# Designing a nanobody against a PhoU domain-containing protein

How does a binder grip a surface made mostly of charges? The site on this PhoU domain-containing protein, from a Candidatus Bathyarchaeota archaeon, is helical and crowded with glutamate, aspartate and lysine, with only a few hydrophobic side chains among them. Any charge a binder covers loses contact with water and needs a partner in exchange.

Target sequence: MTLSDLEDMPSIIKEMGEKALKMISLSITSLRTHDSQLAEKVAQMEKEVDEMYFDFLDKLIEKANITIKCAVSSILIVRYLERIADHATYICESIIYIVTGQKVILR

Starting nanobody: EVQLVESGGGLVQAGGSLRLSCVASGISLRYNTMAWYRQPPGNERDWVATIRGREIDYADSVKGRFTVSRDNAKNTLYLQMNSLEPEDTATYYCWDDFKEIWGQGTLVTVSS

Predicted starting complex, target first:
Amino acid sequence: MTLSDLEDMPSIIKEMGEKALKMISLSITSLRTHDSQLAEKVAQMEKEVDEMYFDFLDKLIEKANITIKCAVSSILIVRYLERIADHATYICESIIYIVTGQKVILR
Amino acid sequence: EVQLVESGGGLVQAGGSLRLSCVASGISLRYNTMAWYRQPPGNERDWVATIRGREIDYADSVKGRFTVSRDNAKNTLYLQMNSLEPEDTATYYCWDDFKEIWGQGTLVTVSS
């Protein structure tokens, strides 16, 4: 499998990865500082990663010249990135509860 | 390298219209929270509008006159400004919330 088989989709994977990494960093900062506004920024970024994930799947389904091996590997990569982003929001739900006393679901 | 470049500013008479463009390179705008700000001469930078996915929020002072749109194929954010007033005179800036970067701005002058 090569990333060239995906045409312009490797940039989507890179952007998902960068956003997921920033979400982890911001969630840790939010935890350390009890910053609920920062936690809400992470929640917005999770929605953005979620959109990237589903758009990636849609684009992959429409590819005519992709091998099964490349497709499966690509799906696994973006699924893991989505799972990373999702876990960052669990941290943020706890922060909001600590700060406000209200239990929220950010996913 | 990631860049935002605004264009479309200029001199316009009150009541007129302008469309500003913000072209991004090095990132895709589609998935990012983006915003327009403006800095009137001698004043601080004021929020104008924010786009988050399909949701768009506007400052009260521009609601009904300004419209934000995004062209993902051209990787461009637009600000359509109608019914311009002298108070709209400012340098307009594009902001990408993910990369936390500004464009260099485009000057809009509204004459009475």
């Amino acid at each position: 499998m090569t990333l060239s088989d995906l045409e312009d989709m490797p940039s989507i994977i890179k952007e998902m990865g960068e956003k997921a990494l920033k979400m982890i960093s911001l969630s840790i900062t939010s935890l350390r500082t009890h910053d609920s506004q920062l936690a809400e920024k992470v929640a917005q970024m999770e929605k953005e990663v979620d959109e990237m994930y589903f758009d990636f799947l849609d684009k992959l389904i429409e590819k005519a010249n992709i091998t099964i091996k490349c497709a499966v590997s690509s799906i696994l990569i973006v699924r893991y990135l989505e799972r990373i982003a999702d876990h960052a929001t669990y941290i943020c739900e706890s922060i909001i509860y600590i700060v406000t006393g209200q239990k929220v679901i950010l996913r | 390298e990631v860049q935002l470049v605004e264009s479309g500013g200029g001199l316009v008479q009150a009541g007129g219209s302008l469309r500003l463009s913000c072209v991004a390179s090095g990132i895709s705008l589609r998935y990012n929270t983006m915003a327009w700000y403006r800095q009137p001469p001698g004043n601080e930078r004021d929020w104008v509008a924010t786009i988050r996915g399909r949701e768009i929020d506007y400052a009260d002072s521009v609601k009904g006159r300004f419209t934000v749109s995004r062209d993902n194929a051209k990787n461009t954010l637009y600000l359509q400004m109608n019914s311009l007033e002298p108070e709209d005179t400012a340098t307009y800036y594009c902001w990408d919330d993910f990369k936390e970067i500004w464009g260099q701005g485009t000057l809009v002058t509204v004459s009475s």

Every structure and outcome here is computed, so a ranking reflects predicted binding and nothing measured. Residues are numbered sequentially along each chain, without an antibody numbering scheme. All substitutions are in the nanobody, and each variant is made from and compared with the running best, initially the starting design.

## Polar contacts across the three loops

Q: What happens when CDR1 takes S28Q and Y31F?

A: The variant ranks far worse, with no reliable bound structure. Binder S28 only grazes target E15, but Y31 lies against target E51, M52 and D55, hydrogen bonds to D55, and reaches K19 through a backbone hydrogen bond. Phenylalanine keeps the ring and drops the hydroxyl, which may cost the D55 bond, though S28Q could share the blame.

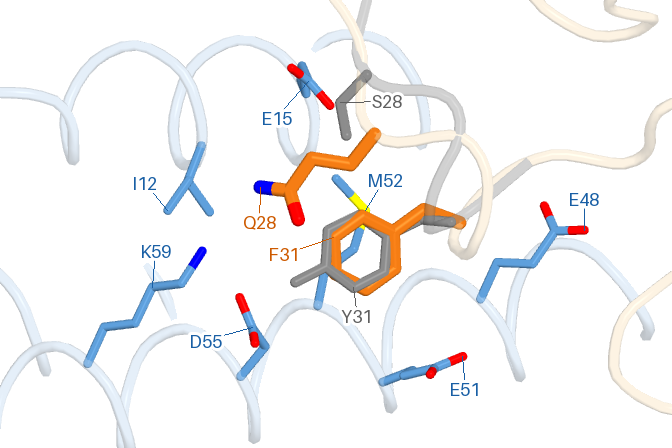
Y31F and S28Q near target E15, E51, M52 and D55, with old side chains gray, new ones orange and target residues blue. Dashes in these pictures mark polar contacts in a single prediction; the text follows the consensus of the predictions, so the two can differ.

Q: How does CDR3 respond to D97F and K99H?

A: This pair also ranks far worse and cannot be placed with confidence. Binder D97 forms a salt bridge with target K41, and binder K99 forms one with target E18. Phenylalanine is uncharged and histidine mostly so, making lost charge pairing a plausible cause.

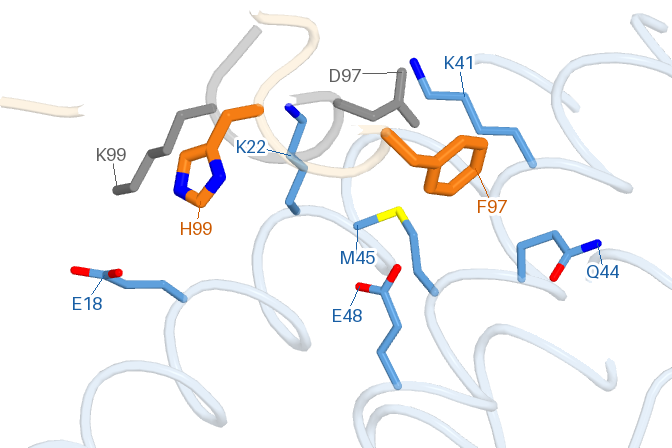
D97F and K99H with target E18, K22 and K41.

Q: What about I27F in CDR1 with R52K in CDR2?

A: It ranks better and becomes the running best. Binder F27 skims target E15 as isoleucine did, and K52 rests against target Q44 as arginine did. Elsewhere, binder D97 gains packing and a backbone hydrogen bond with target K41. The substituted residues' own contacts do not explain the gain.

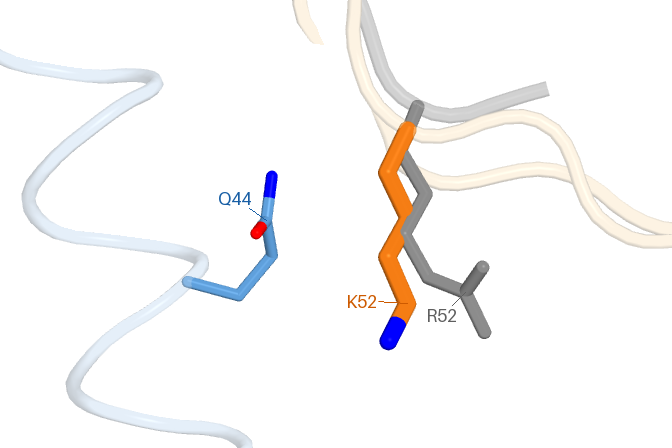
R52K beside target Q44.

Q: Where do S28L and T33D leave CDR1?

A: The result ranks worse, and its docking is uncertain. Leucine adds bulk at a peripheral position, while binder T33 had hydrogen bonded to target E48 through both side chain and backbone. Aspartate there would face another acid, so repulsion is a reasonable suspicion.

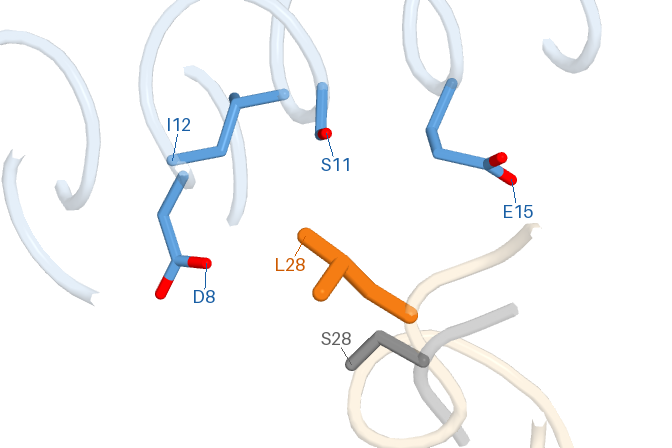
S28L among target D8, S11, I12 and E15.

Q: What comes of pairing Y31W in CDR1 with D97Q in CDR3?

A: The variant ranks worse. Binder W31 keeps a hydrogen bond to target D55 and packs against I12, E51 and M52, but the backbone bond to target K19 disappears. Binder Q97 still touches target K41, without the salt bridge or backbone bond, and binder F98 loses its backbone bond to target K22. The larger ring's extra reach apparently does not repay these polar losses.

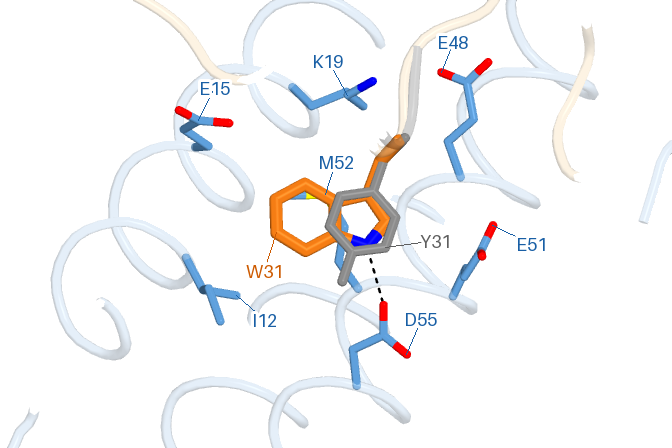
Y31W with target I12, K19, E51, M52 and D55.

Q: Suppose CDR1 takes S28H and CDR2 takes K52R?

A: It ranks worse, with no dependable pose. Histidine replaces the binder serine at the edge of target E15, and arginine returns beside target Q44. The result fits a preference for lysine at binder position 52, but does not isolate it.

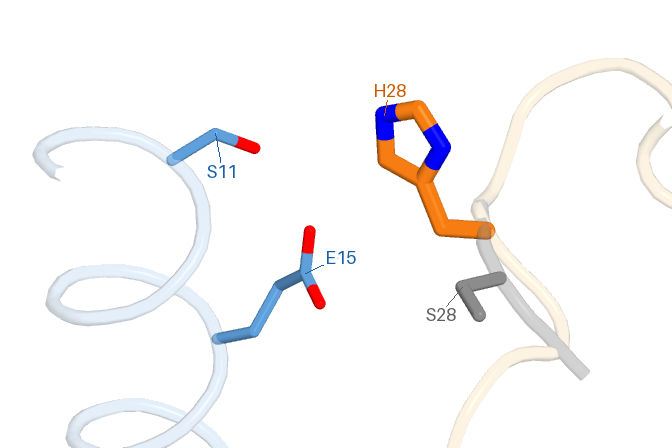
S28H near target S11 and E15.

Q: And N32R in CDR1 with K52N in CDR2?

A: These rank far worse, leaving the complex unresolved. Binder N32 hydrogen bonds to target K19, where arginine would bring positive charge toward positive charge. Asparagine at binder position 52 may also be too short to lean on target Q44.

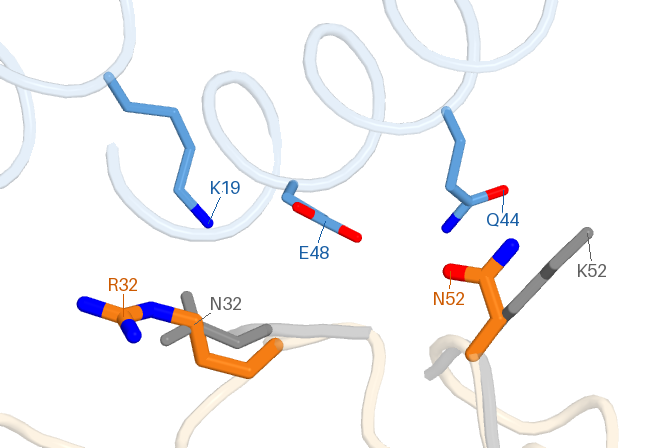
N32R and K52N laid onto the earlier design's pose, with target K19, Q44 and E48.

## CDR1 and the aromatic side chains

Q: What follows from R30G in CDR1 and F98L in CDR3?

A: A far worse ranking follows, without a trustworthy structure. Glycine removes the side chain that bridges binder R30 to target D55. Binder F98 nestles among target E18, K19, K22 and M45, where methionine and the carbon stretches of charged side chains offer a nonpolar surface. Leucine may cover it less well than a flat ring.

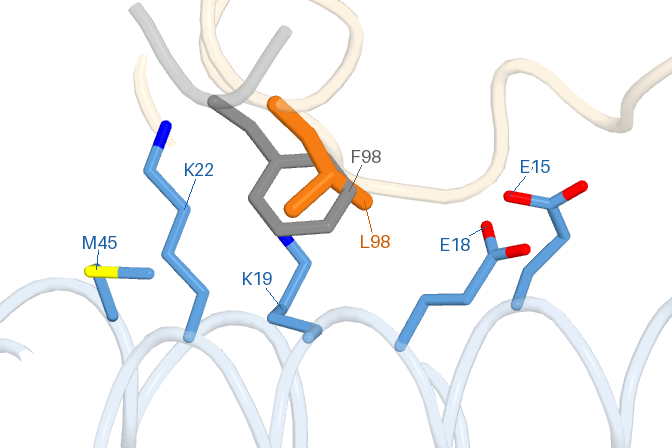
F98L among target E18, K19, K22 and M45.

Q: How do S28F and R30K fare together in CDR1?

A: They rank better, and both enter the running best. Where serine hardly reached the target, binder F28 packs against target S11, I12 and E15 and makes a backbone hydrogen bond to E15. Binder K30 keeps the salt bridge to target D55 and adds one to E51. These gains seem to outweigh losses in CDR3, where D97 gives up its packing and backbone bond with target K41, and F98 its backbone bond with target K22. Neither substitution can claim the credit alone.

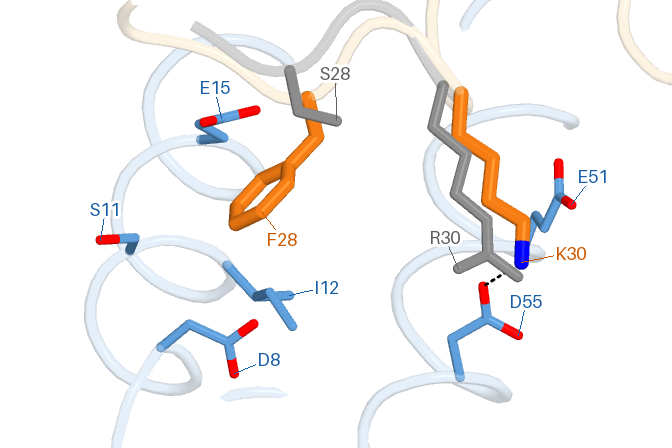
S28F and R30K with target S11, I12, E15, E51 and D55.

Q: What do Y31N in CDR1 and K99Y in CDR3 do?

A: The variant ranks far worse and has no convincing bound arrangement. Asparagine can hydrogen bond, but lacks the ring that binder Y31 spreads over target E51, M52 and D55. Tyrosine at binder position 99 removes the charge that pairs with target E18. This variant cannot separate the two effects.

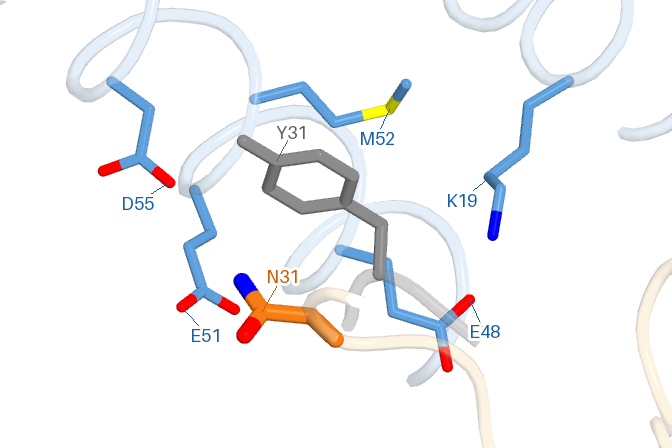
Y31N laid onto the earlier design's pose, with target K19, E51, M52 and D55.

Q: Where does N32E in CDR1 with E100Q in CDR3 land?

A: It ranks far worse, its pose in doubt. Binder E100, which began in salt bridges with target K22 and K41, by now only brushes K22. Glutamate at binder position 32 might seem to suit target K19, but it is longer than asparagine and could run into the target's nearby acids.

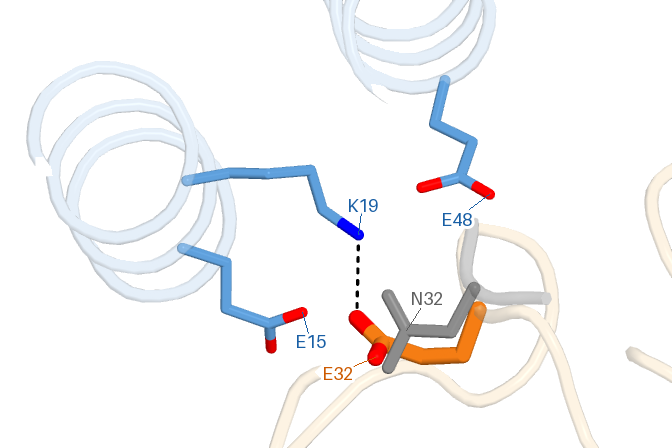
N32E with target E15, K19 and E48.

Q: What if CDR1 takes Y31D while CDR3 takes F98L?

A: The ranking is far worse, and no firm complex emerges. Both binder rings vanish, one from beside target M52 and the other from beside target M45. Aspartate would also sit close to target E51 and D55, probably adding repulsion to lost packing.

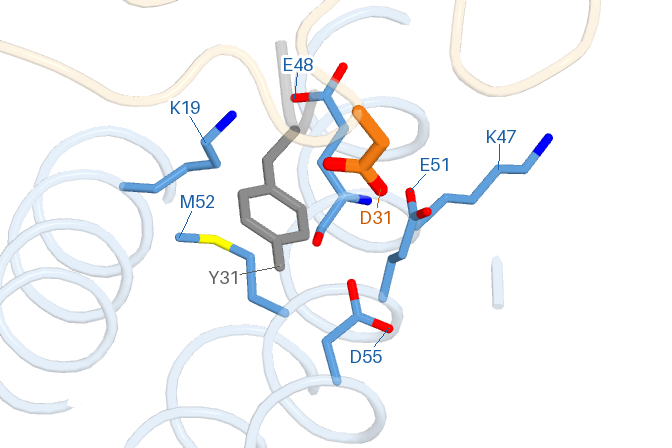
Y31D laid onto the earlier design's pose, with target E48, E51, M52 and D55.

Q: How does G26K in CDR1 combine with F98Y in CDR3?

A: Together they rank far worse, with uncertain placement. Binder G26 has only a glancing contact with target E15, though glycine may permit a loop shape that lysine disfavors. Tyrosine adds a hydroxyl to the ring lodged by target K22 and M45, perhaps without room or a partner for it.

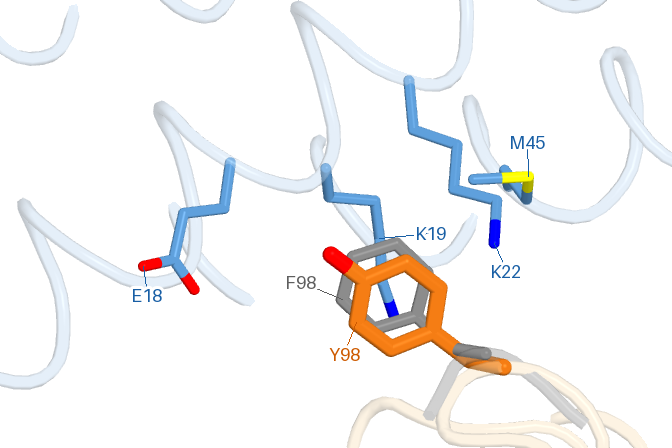
F98Y among target E18, K19, K22 and M45.

Q: What about Y31A in CDR1 alongside F98W in CDR3?

A: This too ranks far worse and yields no credible pose. Alanine strips away binder Y31's packing and its side-chain bond to target D55. Tryptophan may crowd the space between target K19, K22 and M45 that phenylalanine fills.

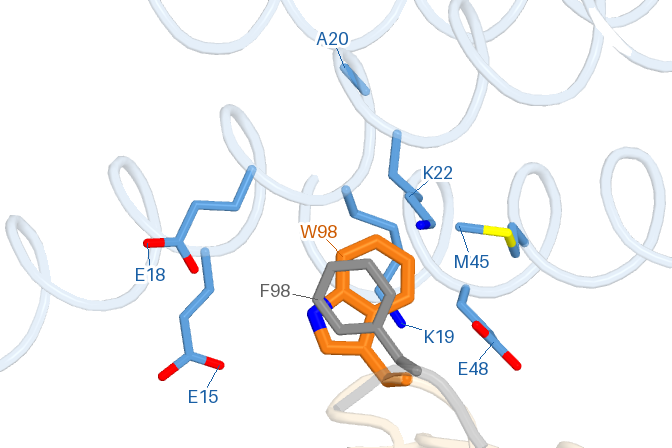
F98W laid onto the earlier design's pose, with target E18, K19, K22 and M45.

## Around the target's charged residues

Q: What is the effect of N32D in CDR1 with D97Q in CDR3?

A: The variant ranks worse. Binder D32 turns the hydrogen bond with target K19 into a salt bridge, but lies close to the like charge of target E48. Binder Q97 merely rests on target K41, and binder K99 loses its salt bridge to target E18. A new ion pair evidently need not help when it brings repulsion and others break.

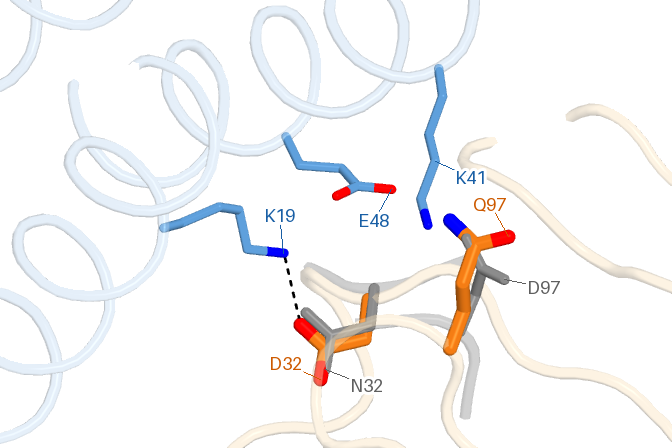
N32D and D97Q with target K19, K41 and E48.

Q: How does CDR1 take to F28S and Y31R?

A: It ranks far worse, and the binding geometry is unsettled. Serine gives up the ring that binder F28 sets against target S11, I12 and E15. Arginine could in principle pair with target E51 or D55, but may not reproduce tyrosine's fit over M52.

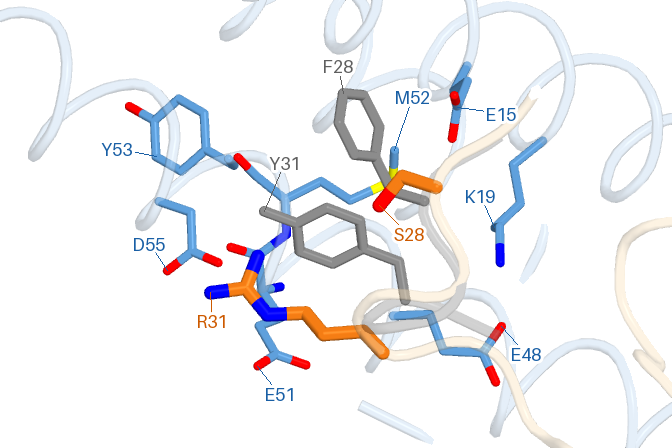
Y31R and F28S laid onto the earlier design's pose, with target E15, E51, M52 and D55.

Q: What happens with K30L and N32L, both in CDR1?

A: The pair ranks far worse, with no secure pose. Leucine can make neither binder K30's salt bridges to target E51 and D55 nor binder N32's hydrogen bond to target K19. Those target charges would probably be covered without compensation.

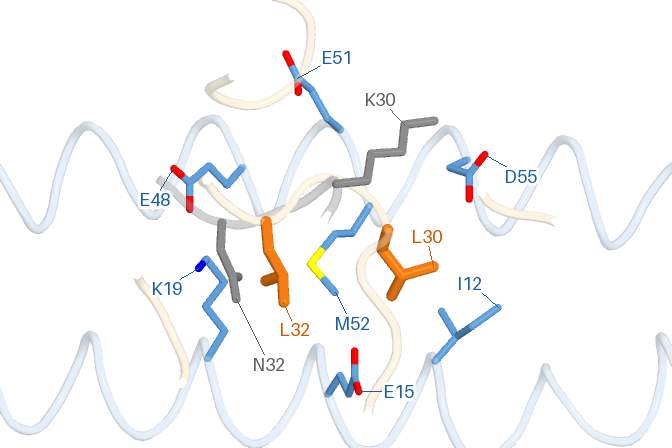
K30L and N32L with target K19, E48, E51 and D55.

Q: And G53L in CDR2 with K99Y in CDR3?

A: This variant ranks better and becomes the running best. Glycine had no steady contact, whereas binder L53 lies against target K47, E48 and E51, presumably along their carbon stretches. Binder Y99 exchanges the salt bridge with target E18 for a hydrogen bond. Binder R54 takes over the bridge to target E51 from K30, and F98 regains its backbone bond to target K22. Since K99Y is tolerated here, Y31N is the likelier cause of their earlier joint decline.

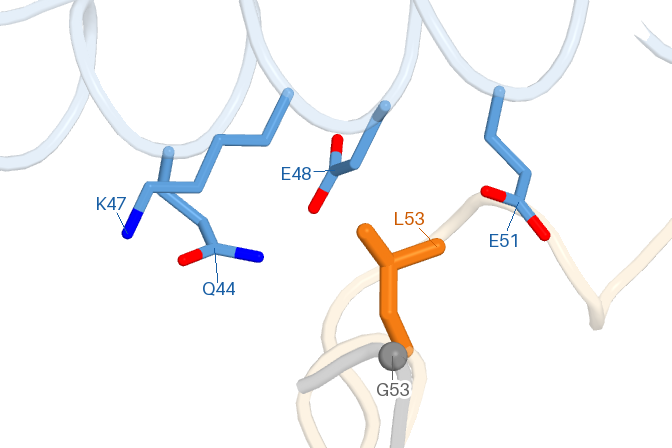
G53L with target Q44, K47, E48 and E51.

## What the target wants from a binder

The overall best carries I27F, S28F, R30K, R52K, G53L and K99Y. It ranks far better than the start, and its interface is predicted with confidence.

Final nanobody: EVQLVESGGGLVQAGGSLRLSCVASGFFLKYNTMAWYRQPPGNERDWVATIKLREIDYADSVKGRFTVSRDNAKNTLYLQMNSLEPEDTATYYCWDDFYEIWGQGTLVTVSS

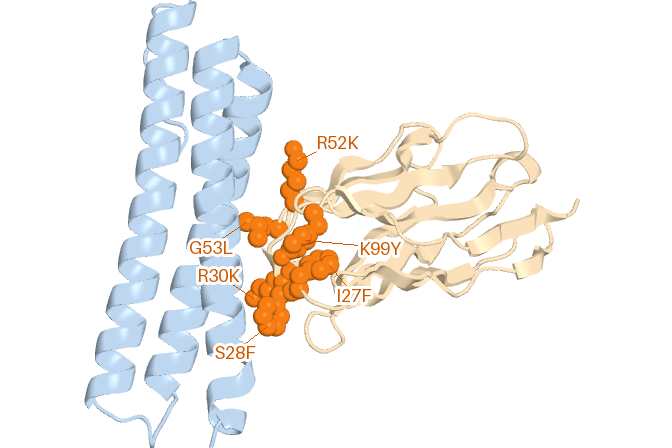
The final complex, with the target pale blue, the binder pale orange and side chains that differ from the start as orange spheres.

The predictions favor rings and a leucine on the site's nonpolar surfaces. Binder Y31 covers target M52 while hydrogen bonding to D55, and F98 sits among target E18, K19, K22 and M45. Every variant replacing either ranks worse, although each also carries another substitution. Binder F28 extends the packing to target D8, S11, I12 and E15, and L53 to target K47, E48 and E51.

Around this packing, they favor matched charges: binder K30 with target D55, R54 with target E51, D97 with target K41 and E100 with target K22. Neutral hydrogen bonding suits binder N32 at target K19, T33 at target E48 and Y99 at target E18, while binder K52 rests on target Q44.

They disfavor acids at binder positions 31 to 33, close to target E48, E51 and D55, as well as resizing the rings at 31 and 98, or removing a target charge's polar partner without supplying another.